Designing a nanobody against the PB1 domain of sequestosome-1

How does a protein grip a surface crowded with charge? This site on the PB1 domain of human sequestosome-1 is rich in lysine and arginine, with acidic residues and small nonpolar patches among them. Water already serves the charged groups well, so a binder has to repay them for the water it displaces.

The target sequence was: SLTVKAYLLGKEDAAREIRRFSFCCSPEPEAEAEAAAGPGPCERLLSRVAALFPALRPGGFQAHYRDEDGDLVAFSSDEELTMAMSYVKDDIFRIYIKEK

The starting nanobody was: QVQLQESGGGLVQAGGSLRLSCTTSGRTNSDYQISWFRQAPGEEREFVGAILLRNGKTDYADSVKGRFTISRDNAKNTFYLQMNSLKTEDTAVYYCAAIDFESDSSDGQDLYWGQGTQVTVSS

Predicted starting complex, target first:
């Protein structure tokens, strides 16, 4: 499993709330993932975020990761999550949450 | 790494004012957020407000907006939380925190906390 550190961003991208949790991300190969029943890893991750932050509702926020330039890059699919996880350092996956 | 020390807490009557200080030392050239959080007994730590060092912009929790103001002393590495129109529900330990958004440190340290200062608002 992976430690996720989730930052809820407010005005001016200031971090308002920080929560951490363990998450197991095991994306299936693309063809097998398309045949699988049930939610993929990105949907599972975002459901966990919605459950942890009292201010958030499912579908009411956008998750981001920081790329090598320091830019916040949105992700919302299993493919995008795979890219986001390539930026993990020290076994901590940092995600940044903006309310819609 | 950044070290933080809060001061200025104490006992104050409702409707009164108090100013907290957070003195920073160590590395301060990064893209840091300096924040205030508070924690009342039996409750989770709550965001109060923040100032972004790169542009001086601020953000506040709705519960304190209009009553609390964060400012910075340009002559030294000190940040202030001015608390006006205090209410009994503002009673808490107040923590200064620094968040380094550009850290690439191998020690994984991007969140630094002070030790806290008690604010008690009596009716």
């Amino acid at each position: 499993s992976l430690t996720v550190k989730a930052y809820l961003l407010g005005k001016e991208d200031a971090a308002r709330e920080i929560r951490r949790f363990s998450f197991c991300c095991s994306p299936e190969p693309e063809a097998e993932a398309e045949a699988a029943a049930g939610p993929g890893p990105c949907e599972r991750l975002l459901s966990r975020v919605a459950a942890l932050f009292p201010a958030l509702r499912p579908g009411g926020f956008q998750a981001h990761y920081r790329d090598e330039d320091g830019d916040l890059v949105a992700f919302s699919s299993d493919e995008e999550l795979t890219m986001a996880m390539s930026y993990v350092k020290d076994d901590i996956f940092r995600i940044y949450i903006k309310e819609k | 790494q950044v070290q933080l020390q809060e001061s200025g807490g104490g006992l104050v009557q409702a409707g009164g004012s108090l100013r907290l200080s957070c003195t920073t030392s160590g590395r301060t050239n990064s893209d840091y957020q300096i924040s205030w959080f508070r924690q009342a007994p039996g409750e989770e730590r709550e965001f109060v407000g923040a100032i972004l060092l790169r542009n001086g912009k601020t953000d506040y929790a709705d519960s304190v907006k209009g009553r609390f103001t964060i400012s910075r002393d340009n002559a030294k590495n000190t940040f202030y939380l001015q608390m006006n129109s205090l209410k009994t529900e503002d009673t808490a330990v107040y923590y200064c925190a620094a968040i380094d958004f550009e850290s690439d440190s191998s020690d994984g340290q991007d969140l630094y906390w002070g030790q806290g200062t008690q604010v008690t608002v009596s009716s």

All structures and changes in binding described here came from computation, with nothing measured. Residues are numbered sequentially along each chain, not by an antibody scheme. Each variant was made from and compared with the reference, the best design up to that point.

In the starting model, the nanobody's first two binding loops, CDR1 and CDR2, lay against the target stretch from K11 to R16, with framework residues alongside. The third loop, CDR3, reached target K5, Y7, I18, R66, R94 and Y96.

The first variant was L52H/S105Q. Binder L52 had rested against target E12 and A14, while binder S105 grazed target D90. Predicted binding was weaker. The nanobody could not be placed reliably, leaving no contacts to explain the loss.

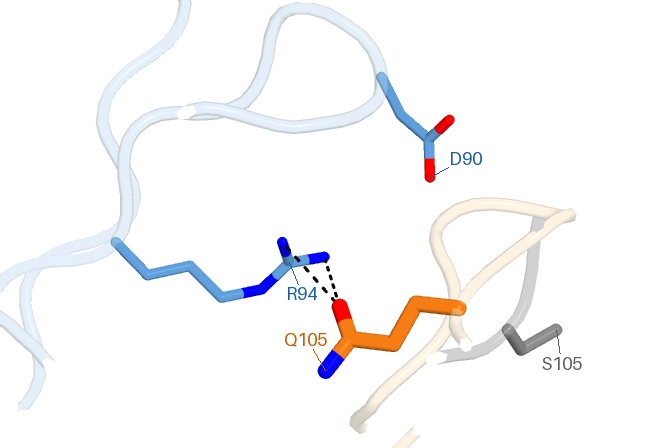
S105Q near target D90 and R94, with the old side chain in gray, the new one in orange and target residues in blue. Only one of the repeated predictions is pictured each time, with dashes for its possible hydrogen bonds; the text counts only contacts that most of the models share.

L52Y/D59Q/D104W replaced the same leucine and two aspartates. Binder D59 had hydrogen-bonded to the backbone of target K11 and formed a salt bridge with target R16; binder D104 only brushed target K89. This variant came out far behind in the prediction, with an uncertain pose. Neutral glutamine cannot make a salt bridge, but any of the edits might have been responsible.

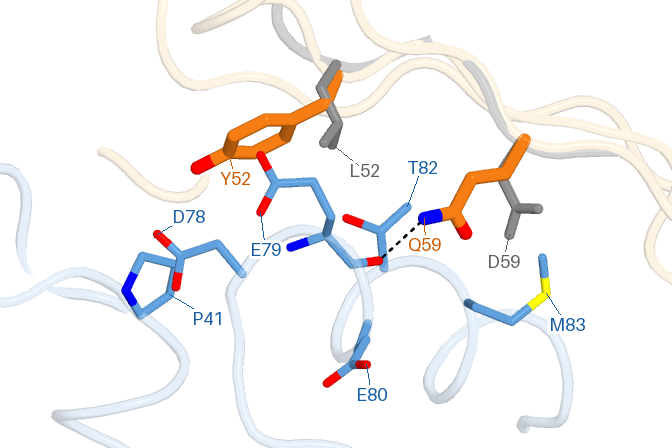
D59Q and L52Y near target P41, D78, E79, E80, T82 and M83, with the old binder laid onto the new pose.

A50V/D59Y/F101H changed D59 again, along with binder A50, in light contact with target A14, and binder F101, which lay against target R66 and Y96. The predicted effect was strongly negative. No dependable pose emerged, so crowding by the larger CDR2 side chains was only a guess.

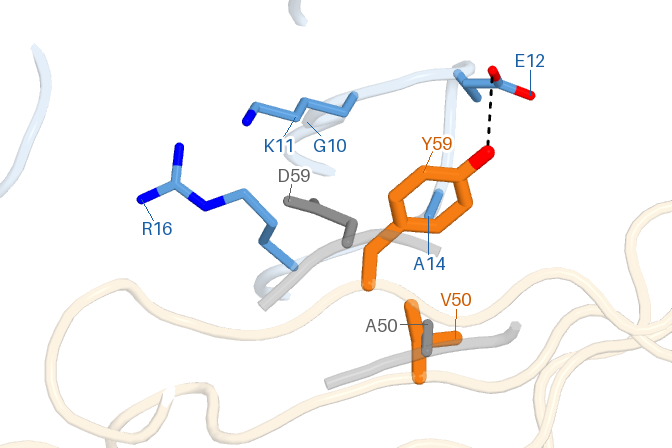
D59Y and A50V beside target G10, K11, E12, A14 and R16.

Q109D altered a CDR3 glutamine with no lasting target contact. It was predicted to strengthen binding slightly and became the reference. The aspartate had no steady partner either, but the backbone of binder G108 now bonded to target K5 and binder F37 met target R16, while binder F101 left target R66 and Y96. Extra negative charge may have suited this basic surface from a distance.

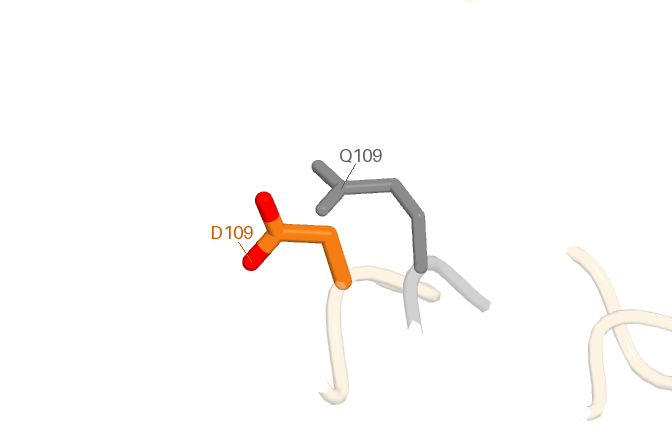
Q109D, with no target residue close enough to be drawn.

Next came E102Y/D109E/L111F. Neither acidic residue had a regular partner, and binder L111 touched target I18. Predicted binding was stronger, and all three edits were carried forward. Binder Y102 lay against target R66, and binder F111 spanned target A15 and I18. Binder E109 hydrogen-bonded to target Y7 and Y96 and paired with target R94, which binder D110 released. Longer reach at 109 and broader nonpolar cover at 111 were both plausible contributors.

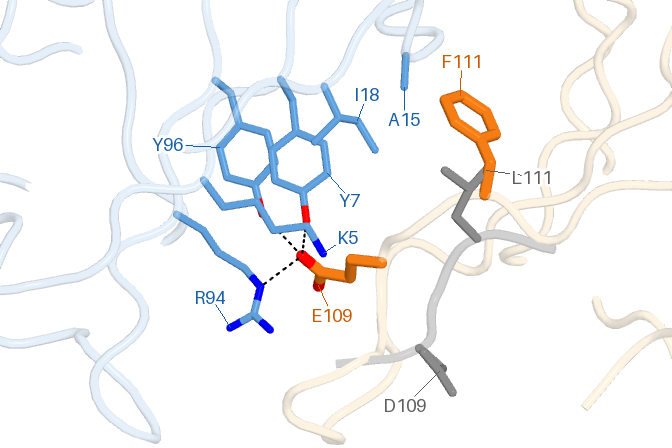
D109E and L111F among target K5, Y7, A15, I18, R94 and Y96, with the old binder laid onto the new pose.

S105Q was then tried alone, at a serine whose backbone now bonded to target R94. Predicted binding was essentially unchanged, and the edit was not kept. Glutamine made the same bond, which needs no particular side chain.

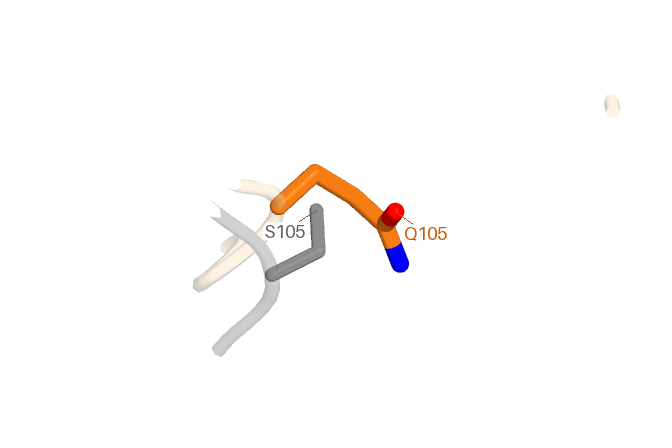
S105Q, with no target residue within drawing range.

Y102E removed the ring lying on target R66 and restored the original glutamate. It came out level in the prediction, so the reference stood. The glutamate found no stable contact, suggesting that the ring was dispensable and the earlier gain owed more to the edits at 109 and 111.

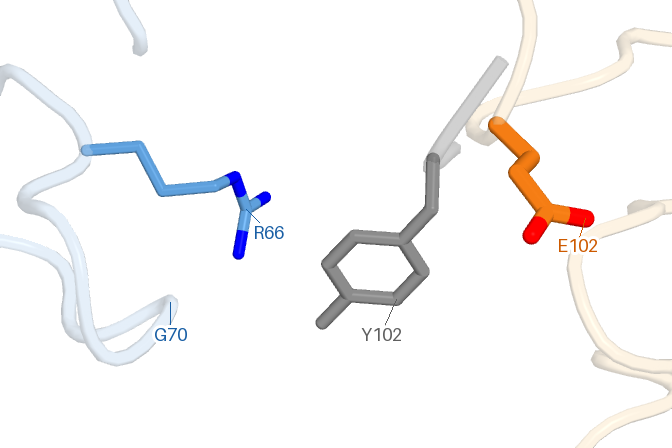
Y102E beside target R66 and G70.

F101Y added a hydroxyl to a ring that by now rested on target A15. The predicted effect was neutral, and phenylalanine stayed. The tyrosine touched target Y7, L9 and Y96 and hydrogen-bonded to target R66. Perhaps these contacts merely repaid the cost of taking polar groups out of water.

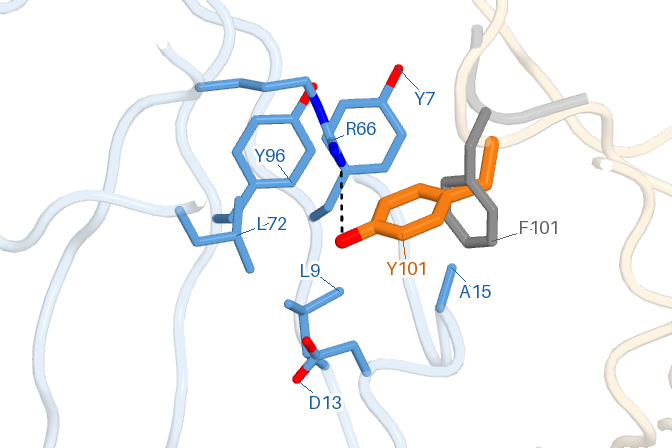
F101Y among target Y7, L9, D13, A15, R66, L72 and Y96.

G108M gave a side chain to the glycine whose backbone bonded to target K5. It was expected neither to help nor to hurt, and was set aside. Methionine lost that bond, but new ones from binder D104 to target R94 and from binder S105 to target D90 may have compensated.

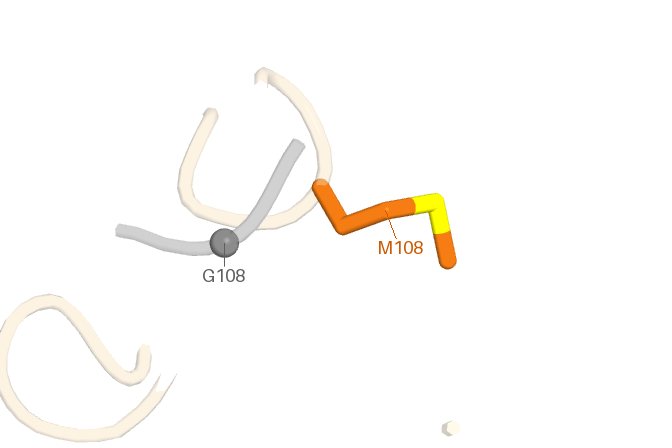
G108M, with no target residue near enough to appear.

Q33V/K57R/Y102Q involved all three loops. Binder Q33 had nestled against target A14 and A15, hydrogen-bonding to the latter's backbone; binder K57 touched target E12, and binder Y102 touched target R66. Predicted binding was much weaker, with no trustworthy pose. Since position 102 had already tolerated a polar residue, suspicion fell on the other edits, particularly valine, whose side chain cannot hydrogen-bond.

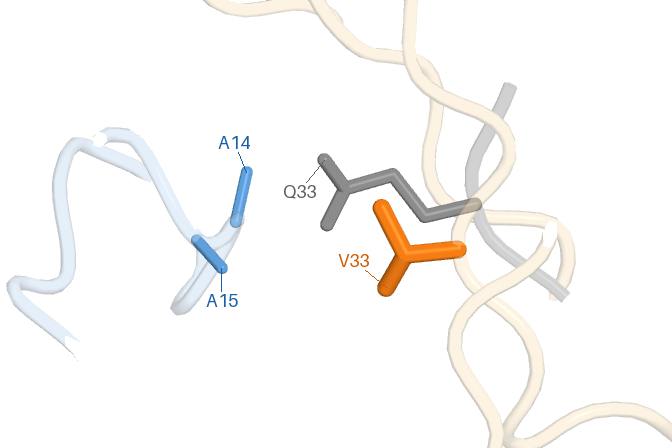
Q33V beside target A14 and A15.

In D59Q/Y102D/G108W, the outgoing aspartate had contacted target G10, K11, A14 and R16, the tyrosine target R66, and the glycine target K5. The set was predicted to weaken binding. Binder W108 lay against target Y7 and Y96, while binder D102 had no steady partner. Binder Q59 kept the bond to the backbone of target K11 but lacked the salt bridge to target R16, which also lost its bond to binder Y60. That looser hold on the arginine was a likely cause, though it was not isolated.

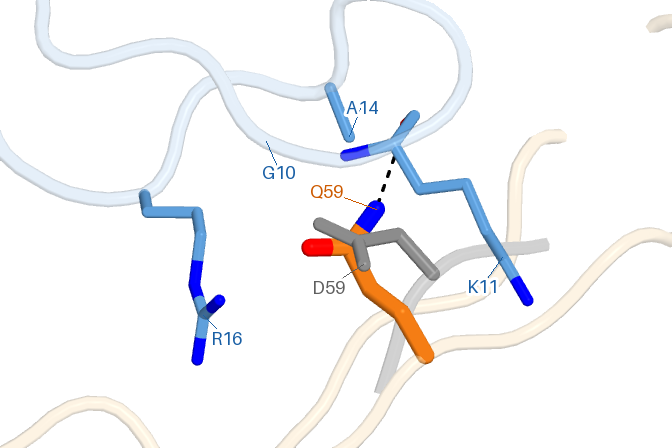
D59Q beside target G10, K11, A14 and R16.

L52Y, on its own, replaced the leucine resting on target E12 and A14. It fell far behind in the prediction, and the nanobody had no reliable placement. Histidine had also appeared here in a losing variant, so this spot against the target probably had little room for a rigid ring.

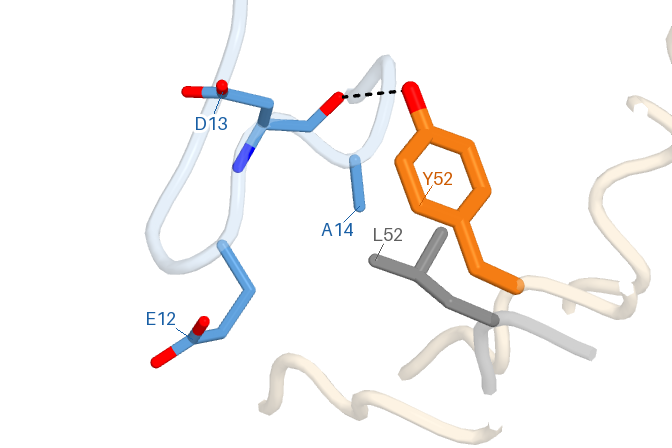
L52Y beside target E12, D13 and A14.

Q33A/D59W exchanged the side chains that bonded to the target backbone at A15 and K11, the second also pairing with target R16. The pair was expected to hurt binding badly. The pose was doubtful, but neither a methyl group nor a bulky indole seemed likely to reproduce those polar contacts.

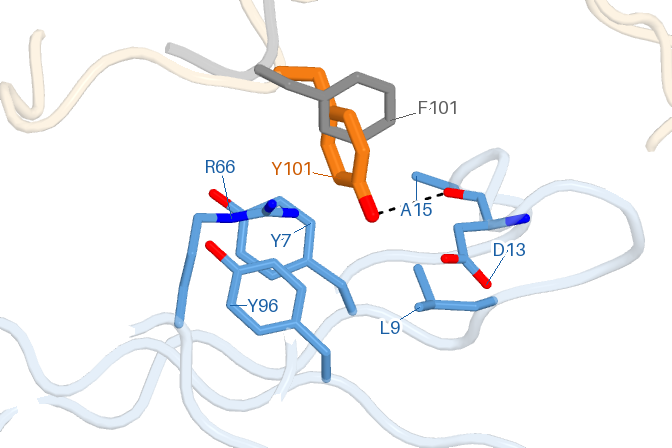
F101Y among target Y7, L9, D13, A15, R66 and Y96.



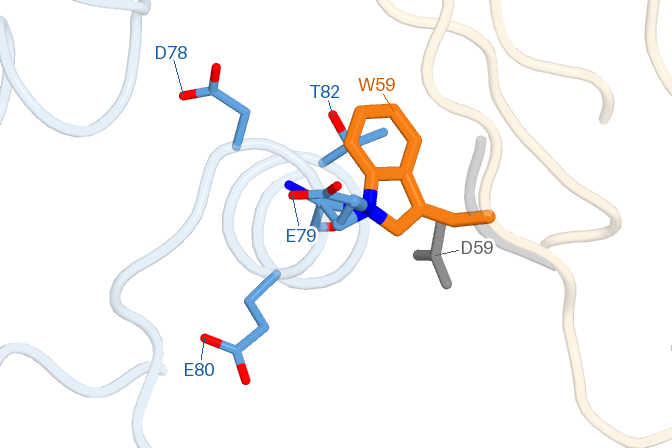
D59W near target D78, E79, E80 and T82, with the old binder laid onto the new pose.

Just before that pair, F101Y/S106D had been tried on the same reference, where binder F101 touched target A15 and binder S106 skimmed target D90, I92 and R94. Predicted binding hardly moved, and neither edit was kept. The tyrosine bonded to target R66 and the backbone of target D13, and the aspartate paired with target K5 and R20. However, binder D110 lost its salt bridge to target K5, and binder E44 its bridge to target R19, so gains and losses may have cancelled.

Q33M/K57Y/F111Y changed the glutamine on target A14 and A15, the lysine on target E12, and the phenylalanine over target A15 and I18. Predicted binding was far weaker, and no convincing pose was found. Methionine lacks glutamine's amide, and tyrosine at 111 would bring a hydroxyl toward a nonpolar patch, but the blame could not be divided.

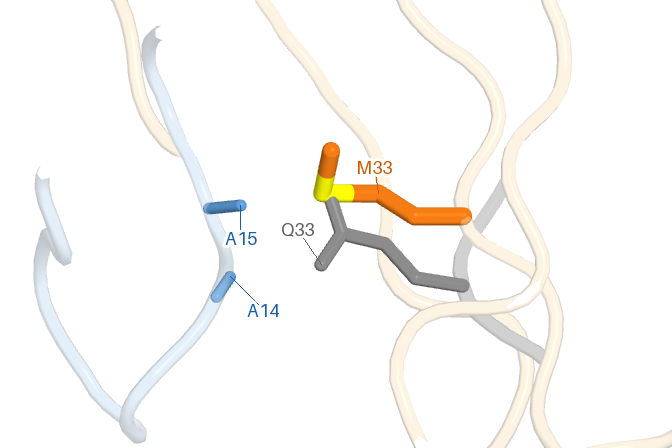
Q33M beside target A14 and A15.

F111I changed only the ring covering target A15 and I18. The predicted effect was negative. Isoleucine, like the original leucine, reached only target I18, although binder I99 now touched both target residues. The broad phenyl ring apparently covered this patch better than a branched side chain did.

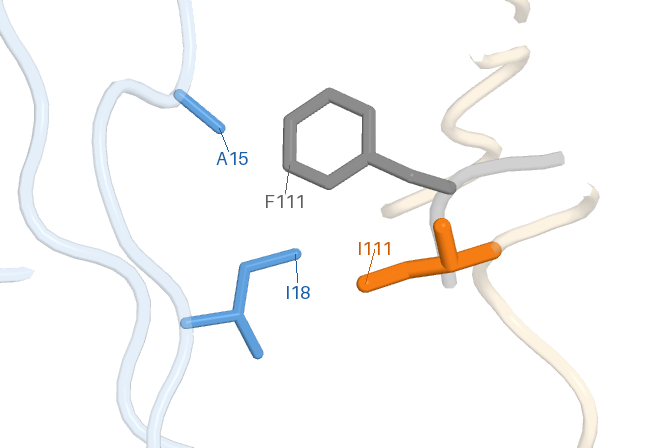
F111I beside target A15 and I18.

Q33M/D59E/S106W revisited the residues bonded to the target backbone at A15 and K11, plus the serine skimming target D90, I92 and R94. It was predicted to weaken binding greatly. Binder E59 kept the salt bridge to target R16 and added bonds to the target backbone, and binder W106 lay on target K89 and R94. Yet binder M33 lost target A15, and binder L52 and K57 came away from target E12. The new contacts may have come at the expense of a close fit in CDR1 and CDR2.

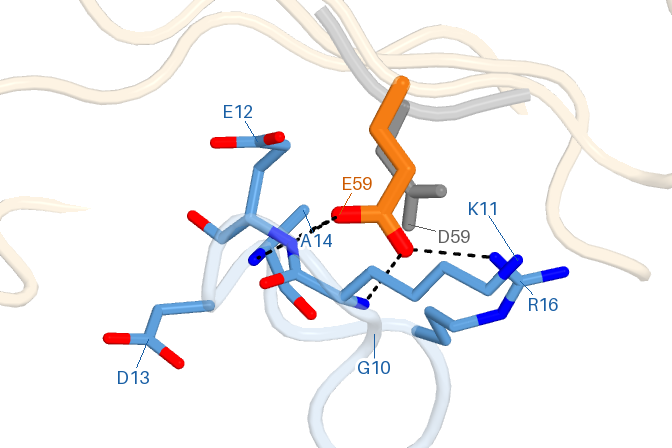
D59E among target G10, K11, E12, D13, A14 and R16.

K57A/F101I/Y102L put smaller aliphatic side chains in place of residues touching target E12, A15 and R66, respectively. It came out slightly ahead in the prediction and became the reference. Binder A57 still met target E12, binder L102 still met target R66, and binder I101 only grazed target D13, A15 and Y96. The contacts did not explain the gain.

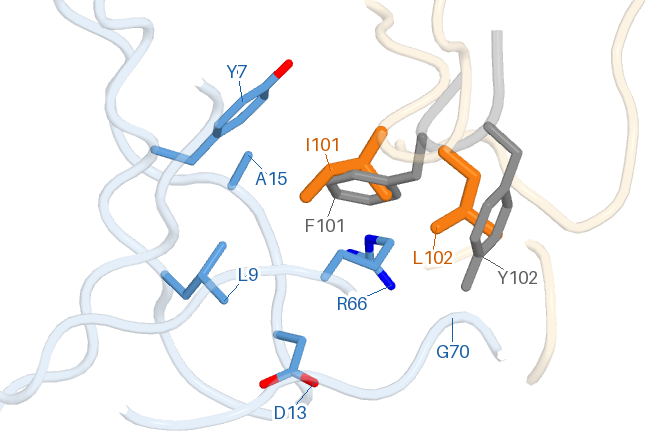
F101I and Y102L among target Y7, L9, D13, A15, R66 and G70.

I101Y/E109D replaced that lightly engaged isoleucine and a glutamate that, in this reference, no longer held a steady contact. Predicted binding was slightly stronger, and both edits were kept. Binder Y101 hydrogen-bonded to the backbone of target D13. Binder D109 formed salt bridges with target K5 and R94, while its backbone bonded to target K5 and Y7. Either edit could have helped seat CDR3.

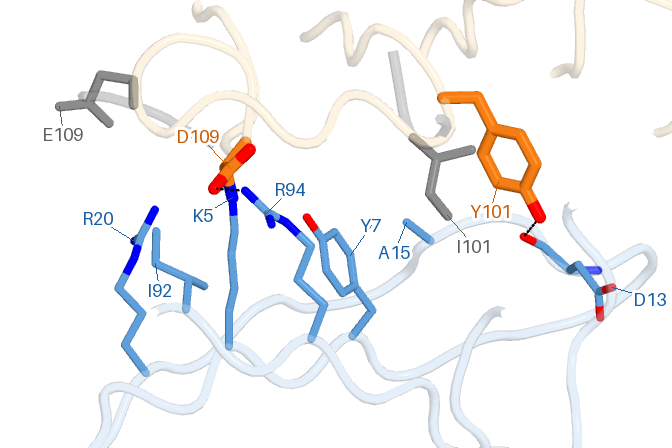
I101Y and E109D among target K5, Y7, D13, A15, R20, I92 and R94.

That variant was the best overall, differing from the start by K57A/F101Y/E102L/Q109D/L111F. Its predicted binding was far stronger than the starting nanobody's, with moderate confidence in the modelled interface.

Its sequence was: QVQLQESGGGLVQAGGSLRLSCTTSGRTNSDYQISWFRQAPGEEREFVGAILLRNGATDYADSVKGRFTISRDNAKNTFYLQMNSLKTEDTAVYYCAAIDYLSDSSDGDDFYWGQGTQVTVSS

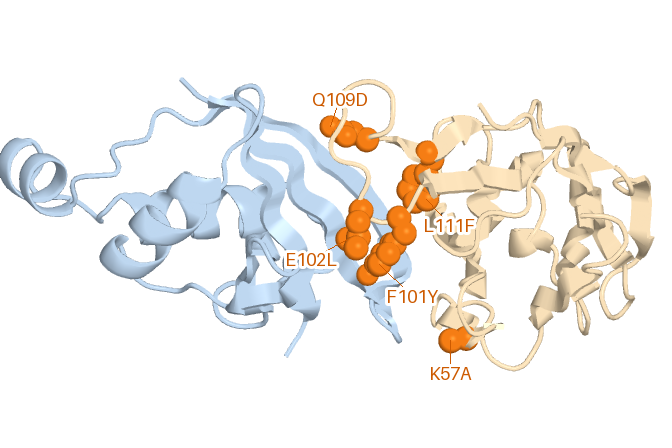
The whole final complex, with the target pale blue, the binder pale orange and the side chains that differ from the start as orange spheres.

What, then, did this target want from a binder? Along target G10 to R16, the predictions favored keeping the original fit: binder Q33 offering an amide to the backbone of target A15, binder L52 lying against target E12 and A14, and binder D59 engaging both the backbone of target K11 and the charge of target R16. Framework residues F47 and Y60 of the binder also held that arginine. Every variant that altered binder position 33, 52 or 59 fell behind, although only position 52 was tested alone.

In CDR3, the predictions favored phenylalanine at 111 over target A15 and I18, and an acidic residue at 109, beside binder D110, facing the target's basic K5, R20 and R94. Binder positions 101, 102, 105 and 108 were more forgiving. The predictions argued against rings at 52, giving up the ring at 111, and collecting new contacts at the cost of the fit in CDR1 and CDR2.